The target was ribosome-binding factor A from the Parcubacteria group: MPHTDRRTKVAMLLKELAATFIQQEANANPLITVTNVNISPDLSQATIFFTTIPDGREGDALIFLKRNATNLRNYLKKKMRIKAIPHLEFMVDAGERHRQHMDELVHEIEEKKKE

The starting nanobody, numbered sequentially along its chain, was: EVQLLESGGGEVQPGGSLRLSCAASGFTFSSYFMSWYRQAPGKQREWVSTIFSSGSTQYAESVKGRFTISRDNAKNTLYLQMSSLRAEDTAVYYCAASKYVGVSLTRGYITKDAYWGQGTLVTVKP

Predicted structure:
């Protein structure tokens, strides 16, 4: 299966780089696992989903991400080597149903008229 | 069918205390992140505090050390204990619930598709 579109390449790179930053900067308590990345069709918005081990430590993970937000954004900007990185959000991955709902919300935002 | 009903608001003198409650129904309370927001007359709604499903808490800098958020999952109730109240704490206080919480790397904590209560008024007399 070909993976040649830019949206897919950016999403895969974001997933890899976010996971690498977290592995390097977090102390694994809780373990924060990046599970998926959704990116808007115009590449202006990206949502990075994560879970925790143990389950139920999502609040601690969000505290870590908020505290490191500037460093993480700068890391991604430097490593991705693109003119403008998407607006980046991290969201708790509550399962496929919630991920599908988030995908629908991003799609609805992109349905604004461009004519 | 989702309902969030705030109570406990009222008038209080500076330095006083109030305890706000938010009774929740229509969803699995223990799996939701619960927050308090407030809106002063003529101002935008601002975040006050969040308690995560894990029990972890976060506070706006303006209320740290004075307000305590807590939840009782057996009673489906969220609380905000407010102490050392000041005139600038005067606002309508809102309860919010969401499973869709995250962090924007530029905007801080975010909540999507939150359920909101109708609010309870807190007035701190000068």
């Amino acid at each position: 299966m070909p993976h040649t579109d830019r949206r897919t390449k950016v999403a895969m790179l974001l997933k890899e780089l976010a996971a690498t930053f977290i592995q390097q900067e977090a102390n694994a308590n809780p373990l924060i696992t990046v599970t998926n990345v959704n990116i808007s069709p115009d590449l202006s918005q990206a949502t990075i989903f994560f879970t925790t081990i143990p389950d139920g430590r999502e609040g601690d993970a969000l505290i870590f991400l908020k505290r490191n937000a500037t460093n993480l954004r700068n890391y991604l900007k430097k490593k991705m080597r693109i003119k403008a990185i998407p607006h980046l959000e991290f969201m708790v991955d509550a399962g496929e149903r919630h991920r599908q709902h988030m995908d629908e919300l991003v799609h609805e935002i992109e349905e604004k008229k461009k004519e | 069918e989702v309902q969030l009903l705030e109570s406990g608001g009222g008038e209080v003198q500076p330095g006083g205390s109030l305890r706000l409650s938010c009774a929740a129904s229509g969803f699995t309370f223990s799996s939701y992140f619960m927050s308090w927001y407030r809106q002063a007359p003529g101002k935008q709604r601002e975040w006050v505090s969040t308690i995560f499903s894990s029990g972890s808490t976060q506070y706006a800098e303006s209320v740290k050390g004075r307000f305590t958020i807590s939840r009782d999952n057996a009673k489906n109730t969220l609380y905000l204990q407010m102490s050392s109240l000041r005139a600038e704490d005067t606002a309508v206080y809102y309860c919010a619930a969401s499973k869709y919480v995250g962090v924007s790397l530029t905007r801080g904590y975010i909540t999507k598709d939150a359920y909101w209560g109708q609010g309870t008024l807190v007035t701190v007399k000068p």

All structures and effects of sequence changes described here came from computed predictions, and none was measured.

We begin with S104V, in the binder's CDR3, where the serine only grazed the target's L88 and E89. This substitution was predicted to weaken affinity greatly, so the starting sequence remained our template, the best design so far. The valine variant could not be placed on the target with confidence, and the serine's faint contacts did not explain so large a loss.

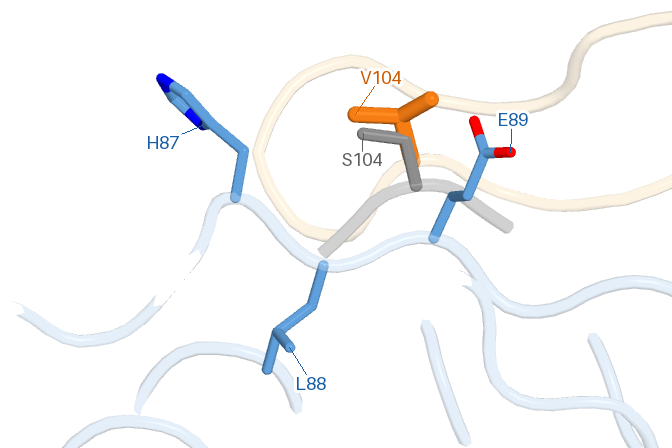
Here is S104V, with the old side chain gray, the new one orange, and target residues H87, L88 and E89 blue. Throughout, dashed lines are the polar contacts of just the one model drawn; a bond that most other predictions lack is treated as absent in the text.

Next came Y100R, also in CDR3. The tyrosine hydrogen-bonded to target H98 and rested against H98 and M102. Following the substitution, the modelled complex showed improved binding, and this design became the template. The pose shifted, with the arginine lying against target F49 and forming a salt bridge to D93. Binder K99 gained a backbone hydrogen bond to target A94, and binder R107 a salt bridge to target E89, so the benefit may have come from the rearrangement as a whole.

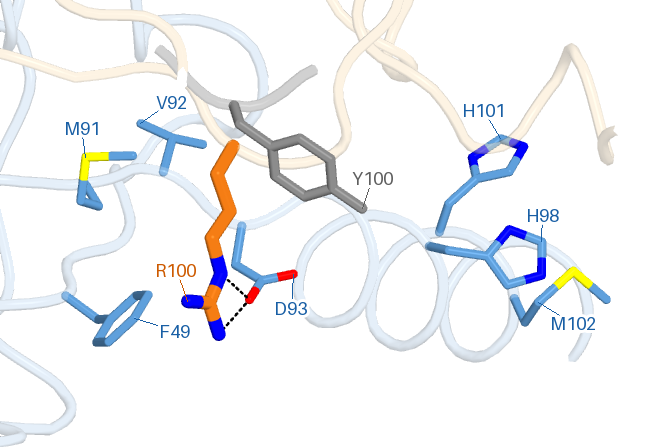
Y100R is shown with target residues including F49, D93, H98 and M102.

G102R replaced a CDR3 glycine that brushed target L62, F90 and M91. Predicted engagement with the target faded sharply, and the template stayed. No reliable pose emerged. Perhaps a long side chain could not fit here, between residues that paired with the target's backbone.

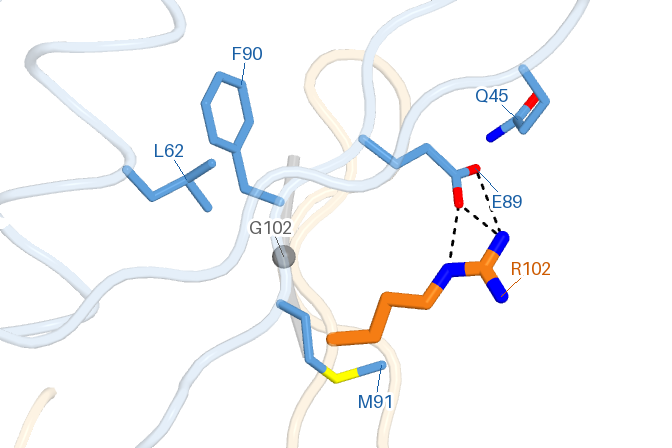
G102R appears with target L62, E89, F90 and M91.

R100Y+V103L changed two CDR3 positions together. The arginine contacted target F49 and D93, while the valine sat against target L62, L65 and K66 and made a backbone hydrogen bond with F90. In the prediction, this design performed worse than the template and was dropped. The tyrosine only skimmed target M91, the leucine kept the backbone bond but lost L62, and binder K99 let go of target A94. Neither substitution could be blamed alone.

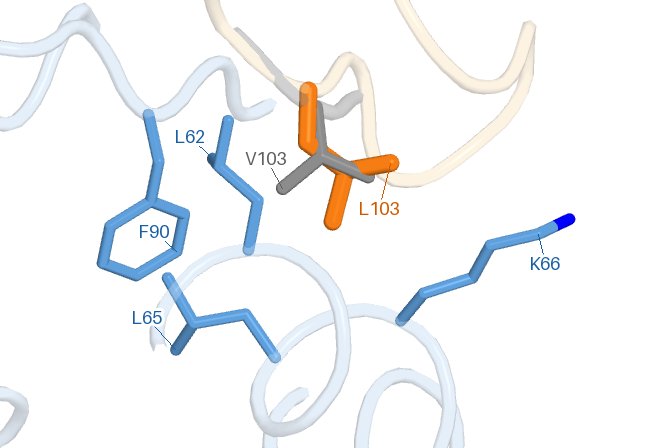
V103L is drawn with target L62, L65, K66 and F90.

Over in CDR2, S54G removed a serine in light contact with target G56 and E58. The computed result was essentially no change in affinity, and the template was kept. The glycine still grazed G56. Elsewhere, binder R100 lost its salt bridge to target D93, which suggested that this bridge was dispensable.

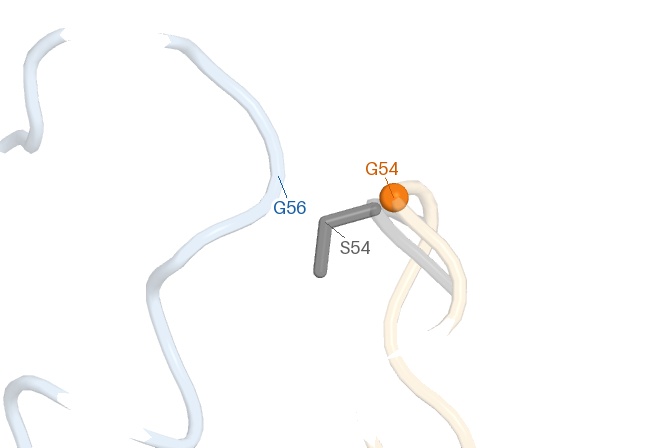
S54G is seen beside target G56, with the old binder laid onto the new pose.

Q58L+Y109F altered a CDR2 glutamine that lay against target G59 and I63, and a CDR3 tyrosine that lay against target L62 and K66. If tested, this design would be expected to come out ahead, and it became the template, with R100 retained. The leucine added target L62 to its contacts, and the phenylalanine added I63. Binder F52 reached target V92, and binder S54 and S56 gained hydrogen bonds, although K99 lost its hold on target A94. More hydrophobic side chains plausibly suited this nonpolar face of the target's helix, but the credit belonged to the pair.

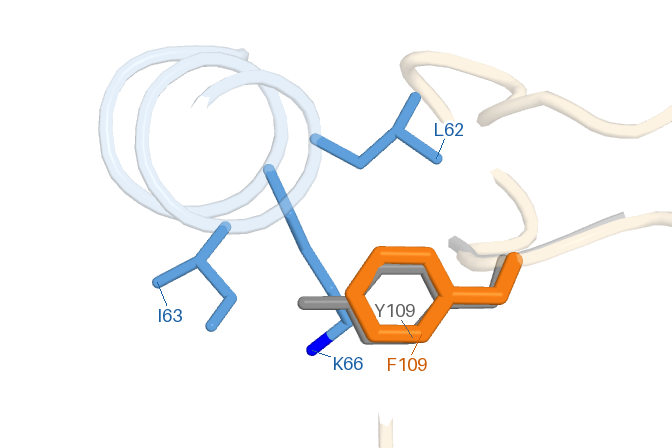
Y109F is shown with target L62, I63 and K66.

F52A shortened a CDR2 side chain whose ring touched target E58, L62 and V92. It was predicted to weaken affinity and was not kept. The alanine made no lasting contact, and the hydrogen bonds from binder S54 and S56 disappeared. The ring probably both covered nonpolar surface and steadied its loop.

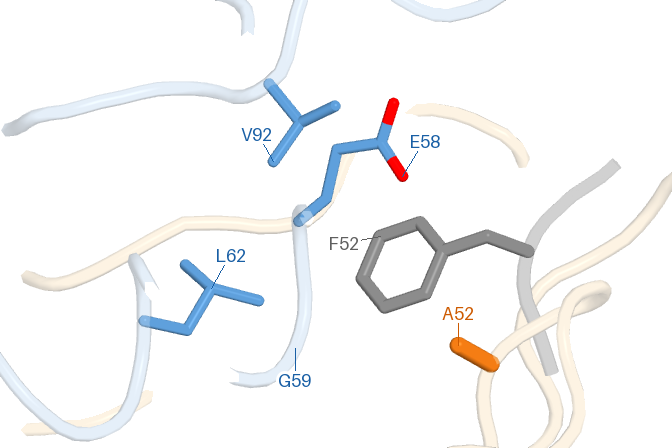
F52A appears with target E58, G59, L62 and V92.

G108A added a methyl group to a CDR3 glycine that just reached target K66. Following this substitution, predicted binding was severely impaired, and the template stood. The variant had no dependable pose. Glycine allows backbone angles that alanine disfavors, so the loop may have needed it to turn, though the contacts could not establish that.

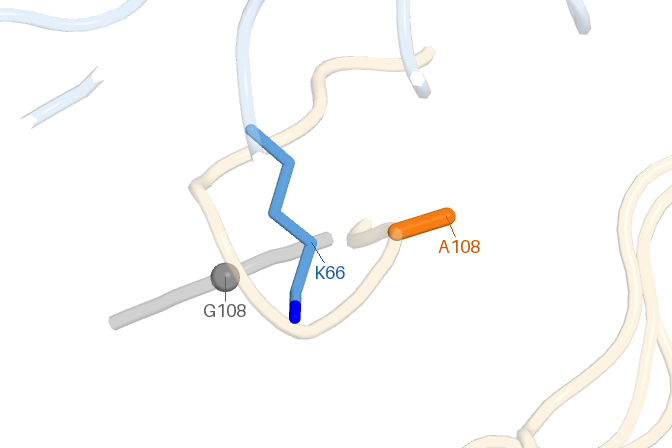
G108A is seen beside target K66, with the variant laid onto the earlier design's pose.

In T106W, the CDR3 residue replaced was a threonine in glancing contact with target R73. Modelled engagement faded, and the threonine was retained. Yet the tryptophan lay against target R73, H87 and L88, and binder L105 gained a backbone hydrogen bond to R73. These added contacts left the loss unexplained, a reminder that touching more of a target need not help.

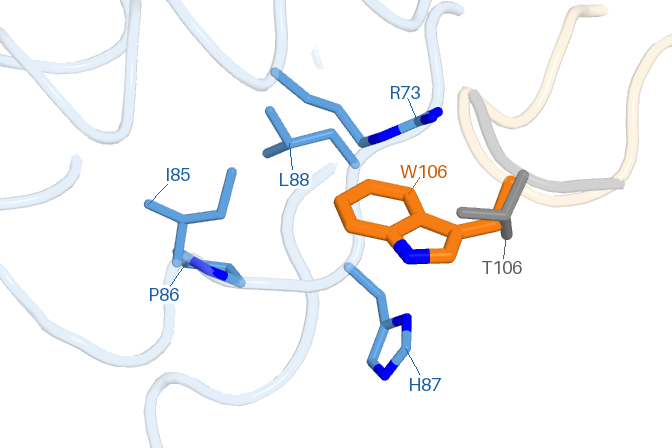
T106W is drawn with target R73, I85, P86, H87 and L88.

L58D put a charge where the binder's leucine covered target G59, L62 and I63. Against the target, it was predicted to perform on par with the template, which kept its leucine. The aspartate formed a salt bridge with target K66, and binder W47 also met that lysine, while binder F33 and F52 lost target V92. An ionic contact apparently made up for the lost nonpolar ones.

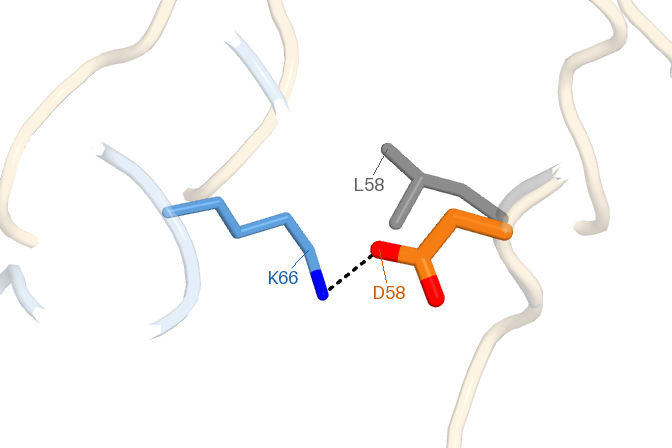
L58D is shown with target K66, with the old binder laid onto the new pose.

F109L exchanged the CDR3 ring that spanned target L62, I63 and K66. The calculation gave a loss in affinity, so the phenylalanine stayed. Leucine held no consistent contact with the target. Being hydrophobic seemed insufficient here without the reach and flat surface of a ring.

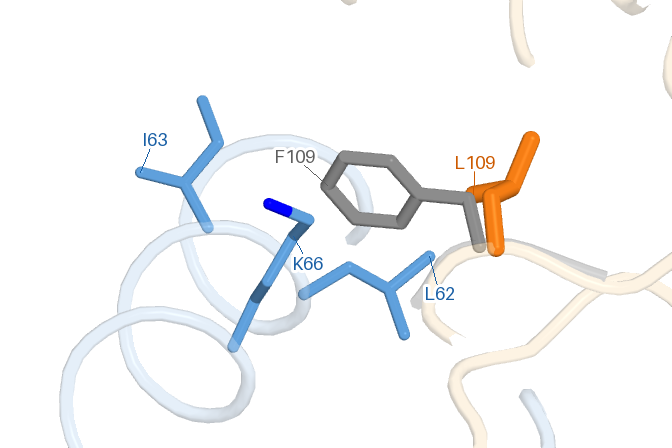
F109L appears with target L62, I63 and K66.

V103F enlarged the binder valine that sat against target L62 and K66 and paired with the backbone of F90. It was expected to come out behind the template and was set aside. The phenylalanine kept K66 and the backbone bond but lost L62, and binder L105 came away from target L72 and F90. The ring was probably too bulky to let this stretch of CDR3 settle.

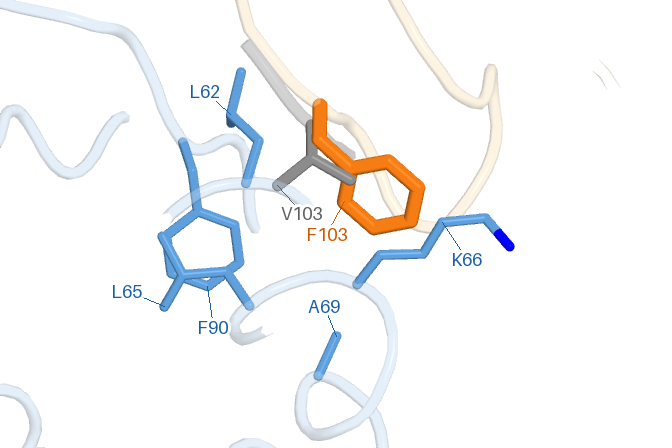
V103F is drawn with target L62, L65, K66, A69 and F90.

V101N changed a CDR3 valine whose contact was a backbone hydrogen bond with target V92. Predicted affinity weakened, and the valine remained. The asparagine preserved that bond, but binder F52 slipped from target V92 toward G59, and binder S56 lost its hydrogen bond. Valine favors an extended backbone more than asparagine does, which may have mattered alongside a target strand.

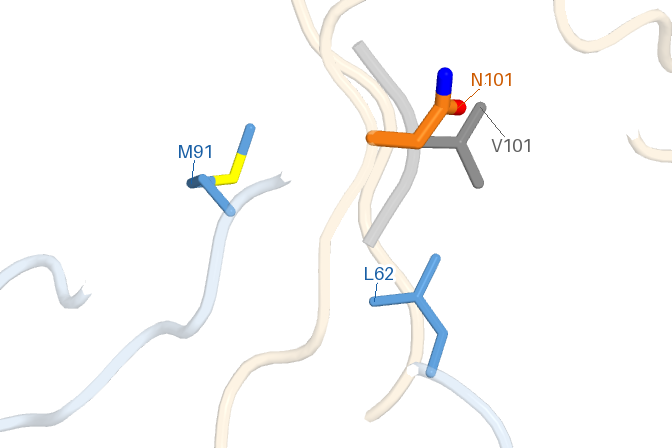
V101N is shown with target L62 and M91.

R100T replaced the binder's arginine, which in this template only brushed target M91. Following the substitution, the computed complex showed greatly impaired binding, and the template was unchanged. The threonine brushed M91 too. Binder F52 lost target V92, and binder S54 and S56 lost their hydrogen bonds, but nothing in the contacts at position 100 accounted for the size of the drop.

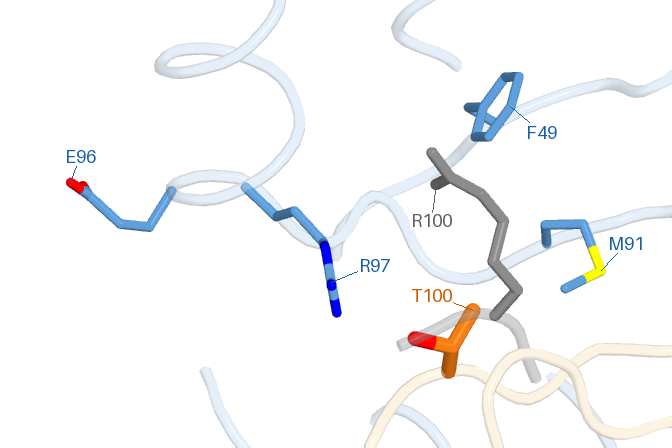
R100T appears with target F49, M91, E96 and R97.

With V103R we return to the binder valine that touched target L62 and K66 and bonded to the backbone of F90. Predicted engagement fell steeply, and the design was discarded. No trustworthy pose was found. As with leucine and phenylalanine, size was a likely problem, perhaps compounded by a positive charge beside the target's lysine.

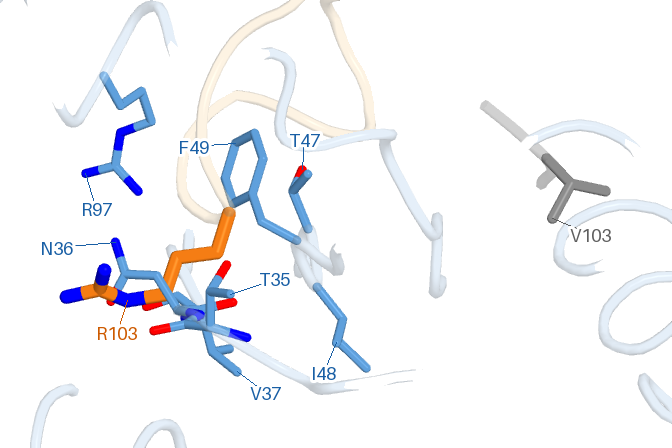
V103R is laid onto the earlier design's pose, with target residues including T35, V37, F49 and R97.

R100Y, this time alone, restored tyrosine in place of the binder arginine that skimmed target M91. It was predicted to perform better than the template and took its place. The tyrosine made only light contact with target M91, H98 and H101, too little to explain the gain. Arginine had been preferred before L58 and F109 entered the binder, so the better residue here appeared to depend on the rest of the interface.

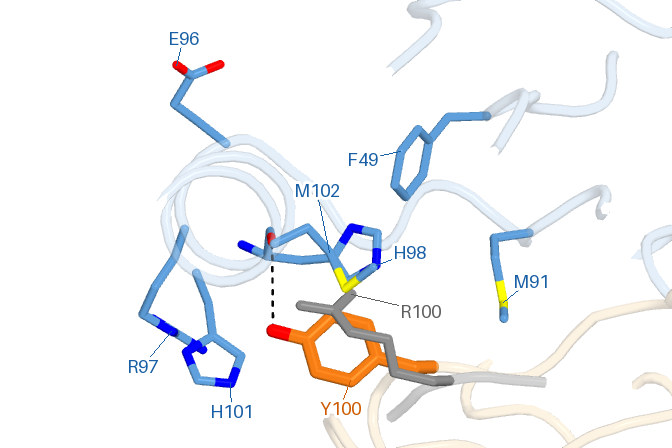
R100Y is drawn with target residues including M91, H98, H101 and M102.

In CDR1, F33H replaced a ring resting on target V92 and A94. The computed result was a large loss in affinity, and the phenylalanine was kept. The histidine left both residues and merely grazed target E58, while binder F52 also lost V92. Binder Y100 gained a hydrogen bond to target H98, evidently without compensating. A smaller, more polar ring probably suited this nonpolar patch poorly.

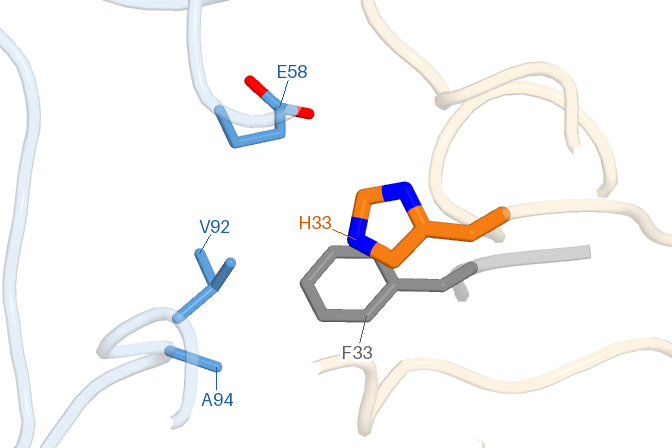
F33H is shown with target E58, V92 and A94.

V101W+V103Y replaced the binder valines that paired with the backbone of target V92 and F90, the second also touching L62 and K66. If tested, this design should come out far behind the template, according to the prediction, and it was not adopted. Both backbone bonds survived, and the tryptophan reached L62 as the tyrosine lost it. However, binder L105 lost target L72 and its backbone bond with L88. That resembled the disturbance seen with V103F and suggested crowding, although either substitution could have contributed.

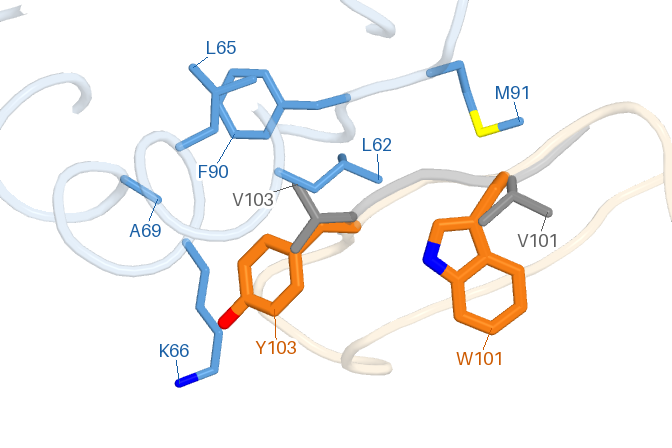
V101W+V103Y appears with target L62, L65, K66, A69, F90 and M91.

The best design overall therefore carried Q58L+Y109F, with position 100 back at its original tyrosine. It ranked far above the start in predicted binding, and its interface was modelled with confidence.

Its sequence was: EVQLLESGGGEVQPGGSLRLSCAASGFTFSSYFMSWYRQAPGKQREWVSTIFSSGSTLYAESVKGRFTISRDNAKNTLYLQMSSLRAEDTAVYYCAASKYVGVSLTRGFITKDAYWGQGTLVTVKP

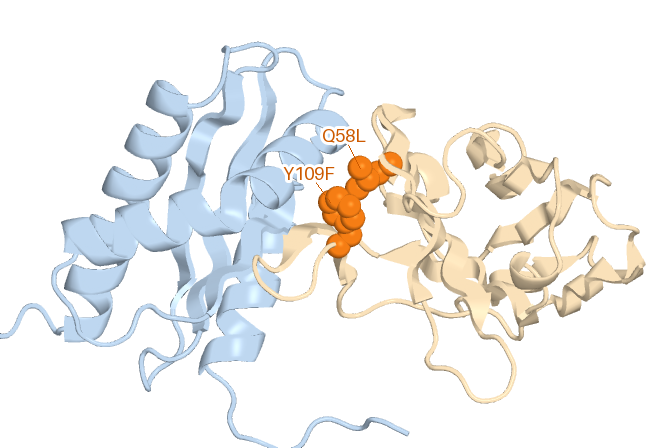
The whole final complex is shown with the target pale blue, the binder pale orange, and the side chains that differ from the start as orange spheres.

So what did this target want from a binder? The predictions favored a CDR3 running along the target's strand, with binder V101, V103 and L105 making backbone hydrogen bonds to target V92, F90 and L88. Compact valines were preferred at 101 and 103, with the leucine at 105 nestled among target A69, L72, L88 and F90. Binder I110 lay against target E89 and M91, and binder R107 and K112 formed salt bridges to E89, though these positions, like 105, were never varied.

Around that strand, the predictions favored nonpolar cover: phenylalanines at binder 33 and 52 over target V92, and an aromatic ring at 109 with leucine at 58 over target L62 and I63. Aspartate at 58 did about as well by pairing with target K66. Position 100 preferred tyrosine or arginine according to context, and fared poorly with threonine. In the binder, the predictions argued against bulk at 103 or 106, asparagine at 101, valine in place of S104, replacing the glycines at 102 and 108, and trading the rings at 33, 52 and 109 for smaller side chains.